Substitutions in a minibinder against a sponge CARD domain-containing protein

Target, a CARD domain-containing protein from Amphimedon queenslandica: SATTAVQTGAQTGAQTGAQASPSVSTVGSSLVPATPTERRRVEVIPEVAYRVMSEYTSGIRRCGIDLHFLAEKLLEKKIINVRQKKKATDEHSGRTTDQRMDQLLDIIRGSIKKEGKVFEYILEILKDEDTILANKLYDDMINKYEQFK

Starting binder, 70 residues: NVLYYEIQIARLEAAIQPLFRMLNPVRGDPSEGAKEARAMLKGQIDELFLQLLEAERMLREEKAREAAAQ

Structure prediction before any mutation:
């Protein structure tokens, strides 16, 4: 009955508000920060991640990730700037694709030394690529990181 | 033999690269045509990756045979 509902007398017309508000306010509470950034359980150790990146430069070149795509993703996270992206993607510079990829990988390793979480972003890029070889590389790099840690 | 597999690996690597270049313009495009193109390209890429991994396995076995024969 309505009495078991909290609308006895004073709230005769208010029931509609309760039904609509609770669910909407849950959605509107995106004030809660994204879980991954608010609390990190384990910090990436920069020296270890640097070693892993150094060991897997050949693998990253081989996994088929496109140089232009990689540069774009690095720009999105401000790991490189627009000038660095243009230099890395300049096919007329006289440098080979491998040389330009190595330049990007050097920048990535330098960024990892300053901030280990860049390593997690590189792993996310591999996971998002979602090809057989990129997924294998993702697993291998995580395993190597844990071995070195 | 070793040279045969080395040539096959190089050919496969060269064939995979342009497929990724074709994939990039259609990343993030929500149209049904783009979804179909991405699926086809990734399938082709993965088929070549499987051949590449097999060729690399055969190369390792052949090199091991040569080393054992020394």
């Amino acid at each position: 009955s309505a009495t078991t509902a909290v609308q006895t007398g004073a709230q005769t017309g208010a029931q509609t508000g309760a039904q609509a508000s609770p669910s909407v306010s849950t959605v509107g509470s995106s004030l809660v920060p994204a879980t991954p950034t608010e609390r990190r359980r384990v910090e990436v150790i920069p020296e270890v991640a640097y070693r892993v990146m150094s060991e897997y430069t050949s693998g990253i070149r081989r996994c088929g990730i496109d140089l232009h795509f990689l540069a774009e993703k690095l720009l999105e996270k401000k790991i490189i700037n627009v000038r660095q992206k243009k230099k890395a993607t300049d096919e007329h510079s006289g440098r080979t694709t491998d040389q330009r990829m190595d330049q990007l990988l050097d920048i990535i390793r330098g960024s990892i030394k300053k901030e280990g979480k860049v390593f997690e972003y590189i792993l996310e890029i591999l996971k998002d690529e979602d090809t057989i070889l990129a997924n294998k590389l993702y697993d291998d790099m995580i395993n190597k990181y844990e071995q070195f840690k | 033999n070793v040279l045969y597999y080395e040539i096959q690996i190089a050919r496969l690597e060269a064939a995979i690269q342009p497929l990724f270049r074709m994939l990039n313009p259609v990343r993030g495009d929500p149209s049904e045509g783009a979804k179909e193109a991405r699926a086809m390209l990734k399938g082709q890429i993965d088929e070549l990756f499987l051949q590449l991994l097999e060729a690399e396995r055969m190369l390792r076995e052949e090199k091991a045979r040569e080393a054992a024969a020394q």

The site has two main parts, target residues R62 to D66 and E129 to L133, with F69, T97 and K136 alongside. G64, I65, D66, D130 and T131 lie in loops, and the rest lie in helices. All structures and binding effects described here come from computation, and none is measured in a laboratory. Each trial makes one substitution in the reference, the best design up to that point.

1. D46W changes a residue in binder helix 2 that rests against target T131 and I132 and hydrogen-bonds to the I132 backbone. The variant comes out behind in the prediction, and its placement on the target is uncertain. Tryptophan is probably too bulky for a position so close to the target's main chain, and it is unlikely to reproduce the hydrogen bond.

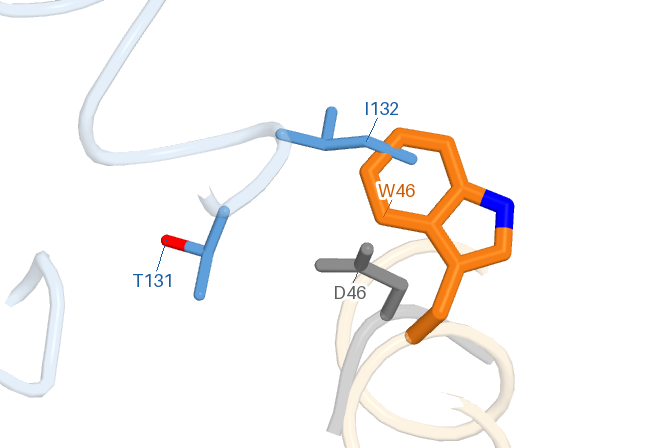
D46W, overlaid on the reference pose beside T131 and I132, with the old side chain gray, the new one orange and target residues blue. These views use one predicted model apiece and draw its polar contacts as dashes; the text follows the consensus of the predictions, so the two can differ.

2. R27E acts on the binder's loop, where arginine forms a salt bridge with target E129. The prediction puts it behind, without a reliable binding pose. Reversing the charge likely turns an attraction into a repulsion between two carboxylates.

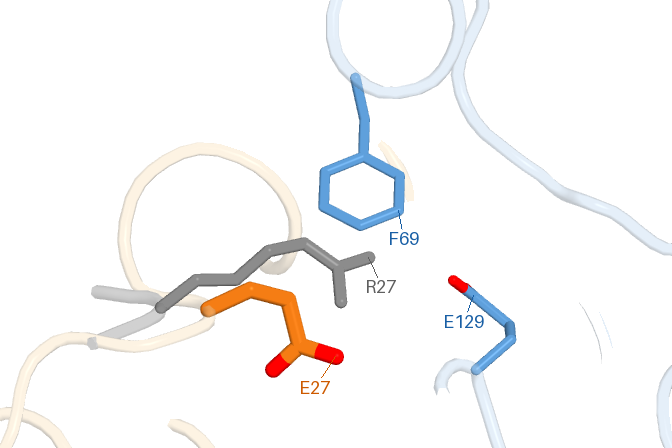
R27E, overlaid on the reference pose, with target F69 and E129.

3. L50S replaces a helix 2 leucine that lies against target I132. The two designs come out about level in the prediction, and the reference stays. Serine only grazes I132, so the leucine's hydrophobic contact appears to contribute little.

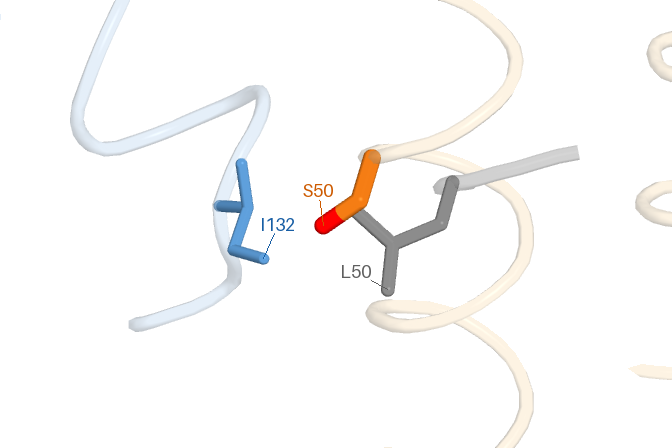
L50S next to target I132.

4. R27Y puts an aromatic ring in place of the arginine paired with target E129. This variant comes out behind, and the model cannot place it with confidence. Neutral tyrosine cannot form a salt bridge, and together with R27E this suggests that the positive charge matters.

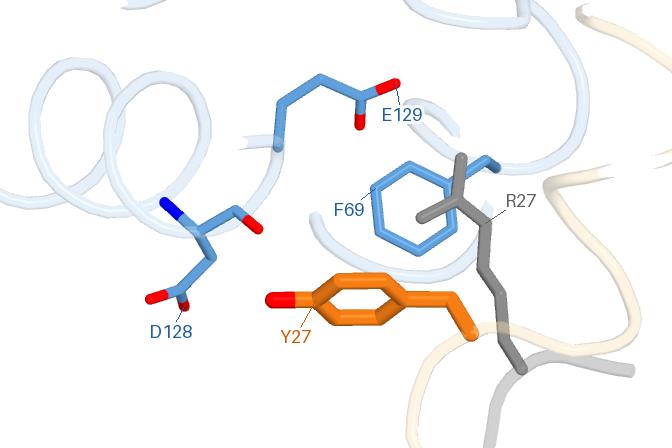
R27Y, overlaid on the reference pose, with target F69, D128 and E129.

5. R21Q alters a helix 1 residue that has no consistent contact with the target. The prediction is roughly a tie, although the variant's pose is in doubt. Little change is plausible for a side chain that was not holding the target, and R21 is kept.

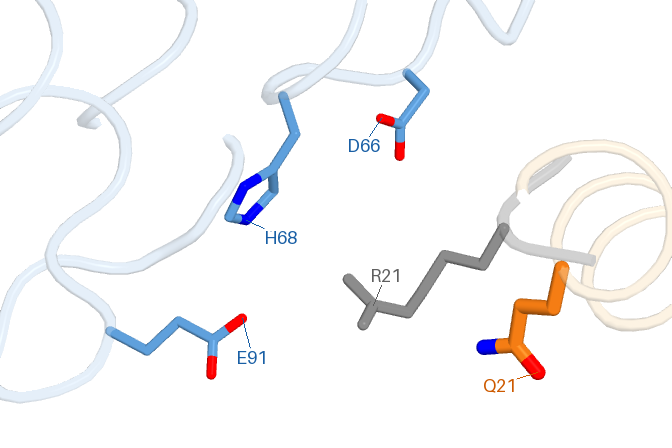
R21Q with target D66, H68 and E91.

6. F20K exchanges the helix 1 phenylalanine that sits on target G64 for lysine. It falls behind in the prediction, with no dependable pose. Glycine leaves the target's backbone exposed, and a flat, nonpolar ring probably covers that surface better than a flexible, charged chain.

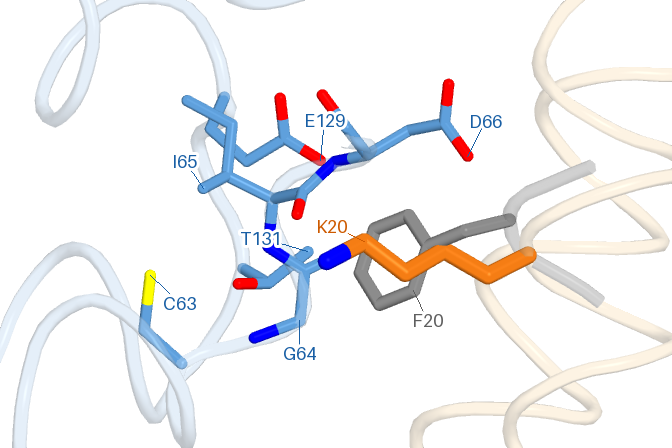
F20K, overlaid on the reference pose, among target C63, G64, I65, D66, E129 and T131.

7. Q17T shortens a helix 1 residue that makes no lasting target contact. The predicted result is essentially unchanged. Threonine does not engage the target either, which likely explains the tie, and Q17 stays.

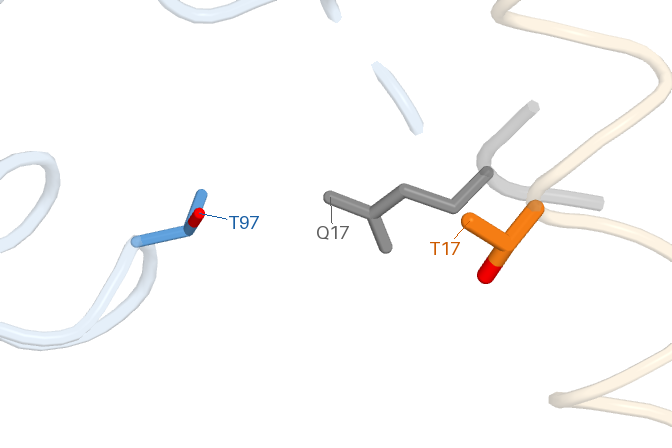
Q17T near target T97.

8. D46N swaps a carboxylate for an amide at the helix 2 position that touches target T131 and I132 and bonds to the I132 backbone. The variant comes out ahead in the prediction and becomes the reference. N46 keeps those contacts, and binder L53 now reaches target L133. Asparagine preserves the size and hydrogen bonding of aspartate, and may gain by shedding a negative charge near target E129 and D130.

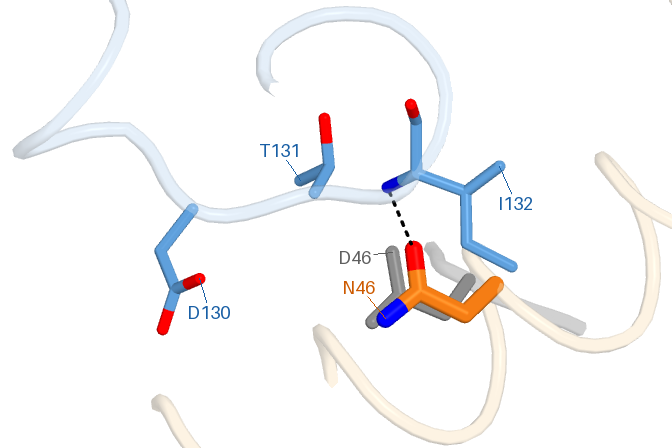
D46N with target D130, T131 and I132.

9. L50M, made with N46 in place, changes the helix 2 leucine touching target I132. It comes out neither ahead nor behind in the prediction, so leucine remains. Methionine makes the same contact. Given the similar result with serine, this position seems tolerant.

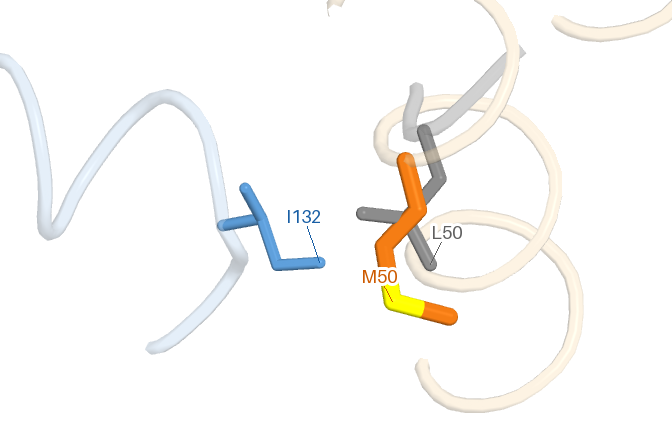
L50M next to target I132.

10. L52D introduces an acid in helix 2, where leucine only brushes target R62. The prediction places it far behind, and no trustworthy pose emerges. So light a contact does not explain so large a loss. Leucine may support the binder's own helical packing, which aspartate, charged and a poor helix former, could disturb.

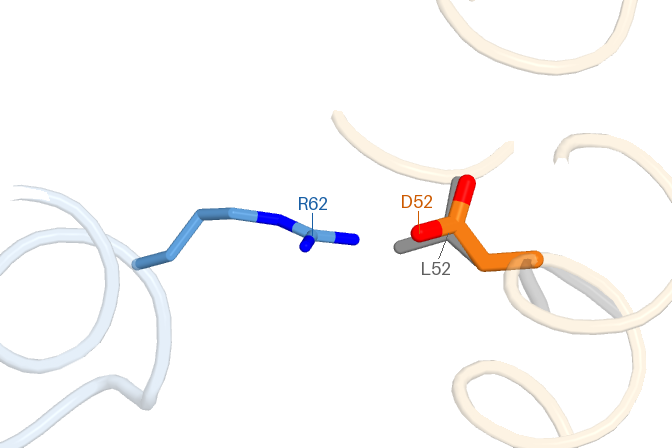
L52D, overlaid on the reference pose, near target R62.

11. N24Y enlarges a helix 1 residue that lies against target D66 and hydrogen-bonds to it. This design comes out far behind in the prediction, with an unsettled pose. The ring probably crowds the target loop and cannot put its hydroxyl where the short amide makes its bond.

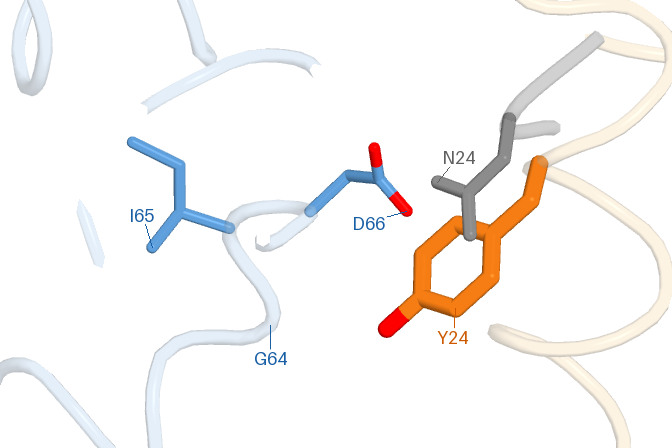
N24Y with target G64, I65 and D66.

12. N24K offers a positive charge in place of the same asparagine bonded to target D66. It comes out behind, and its position on the target is unclear. Although lysine complements aspartate in charge, it may be too long for this gap. Both results at position 24 point to a need for a compact polar side chain.

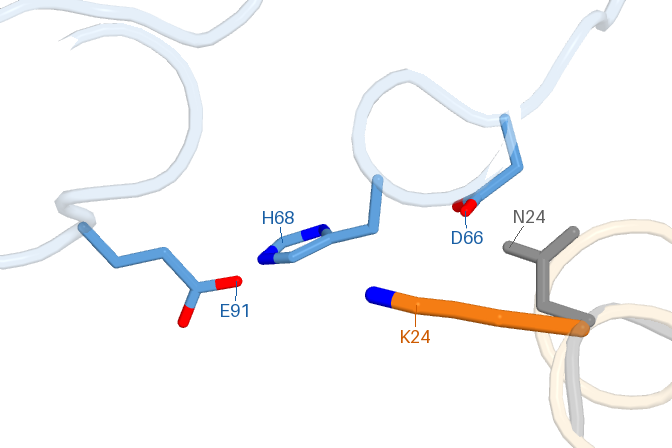
N24K, overlaid on the reference pose, with target D66, H68 and E91.

13. F20Y adds a hydroxyl to the helix 1 ring that covers target G64. The prediction leaves it behind the reference, with low confidence in the pose. The hydroxyl may lack room or be buried without a partner. As with lysine, a polar tip seems to suit this spot poorly.

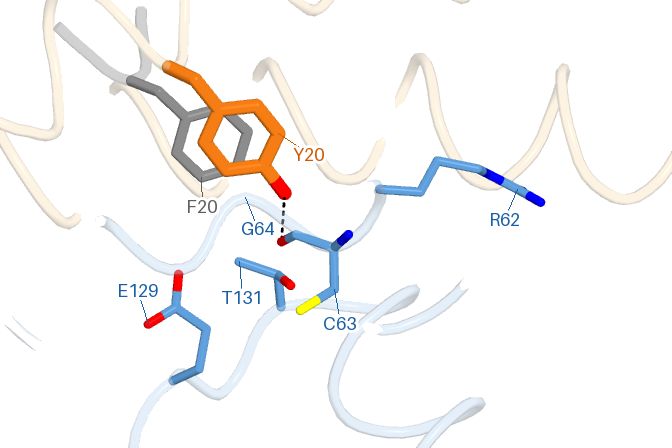
F20Y among target R62, C63, G64, E129 and T131.

14. F49I replaces the helix 2 phenylalanine that in the reference contacts target T131, I132 and L133. The variant comes out behind in the prediction and cannot be placed reliably. Isoleucine, branched close to its backbone, may fit this surface less well while adding no new interaction in return.

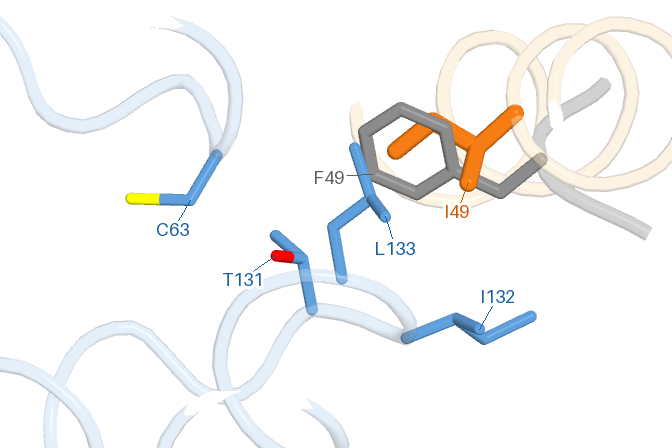
F49I with target C63, T131, I132 and L133.

15. F49D puts a small acid in place of that same ring against target T131, I132 and L133. It comes out far ahead in the prediction and is carried forward as the reference. D49 touches I132 and L133 and hydrogen-bonds to the backbone of both. These residues begin a target helix, where backbone NH groups typically lack partners, so the carboxylate probably caps the helix as neither phenylalanine nor isoleucine can. Elsewhere, binder E13 gains a salt bridge with target R62, and binder F20 reaches target I65. Binder N24 and R27 stop packing against target D66, and R27 loses a hydrogen bond to the target's G64 backbone. A small shift of the whole binder may therefore contribute.

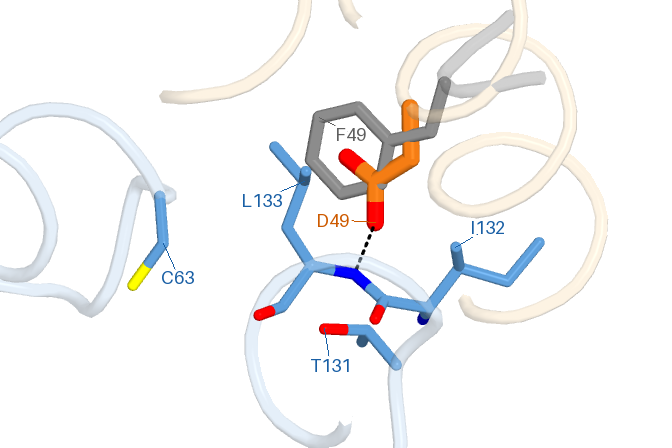
F49D with target C63, T131, I132 and L133.

16. Q17R lengthens a helix 1 residue that now just skims target G64 and T97. The prediction shows it about even with the reference, which is retained. R17 forms a salt bridge with target D98, and binder L52 gains contact with target R62. The new charge pair may be too exposed to water to add much.

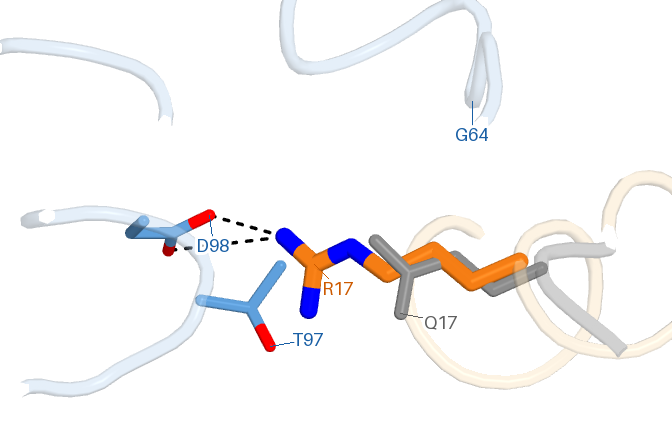
Q17R with target G64, T97 and D98.

The best design carries D46N and F49D. It comes out far ahead of the starting binder in the prediction, and its interface is modelled with confidence.

Final binder: NVLYYEIQIARLEAAIQPLFRMLNPVRGDPSEGAKEARAMLKGQINELDLQLLEAERMLREEKAREAAAQ

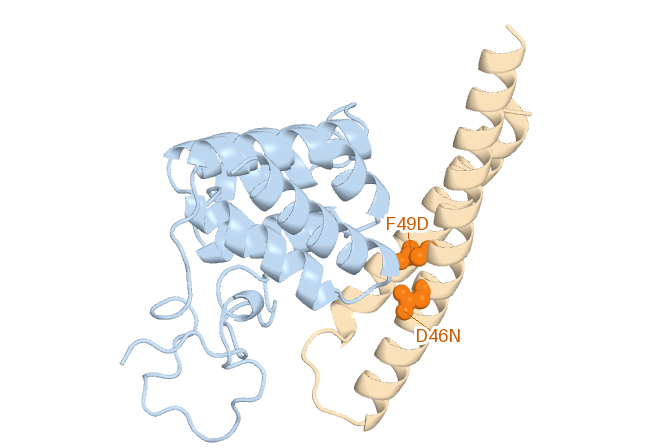
The final complex, with the target pale blue, the binder pale orange and the side chains that differ from the start shown as orange spheres.

Against this target, the predictions favor small polar side chains facing the backbone at the start of the I132 helix: aspartate at binder position 49 and neutral asparagine at 46. Nonpolar binder residues surround them, with I45 on target T131, L50 on I132, L52 on L133, and L53 on L133 and K136.

Across the rest of the site, the predictions favor phenylalanine at binder position 20, covering target G64, I65, E129 and T131. They also favor a compact amide at 24, bonded to target D66, and arginine at 27, paired with target E129 and resting on F69. Binder E13 pairs with target R62, though no trial tests it. Positions 17, 21 and 50 show little preference among the residues tried.

The changes to avoid, by these predictions, are a polar tip at 20, long or bulky side chains at 24, loss of the positive charge at 27, tryptophan at 46, isoleucine at 49 and aspartate at 52.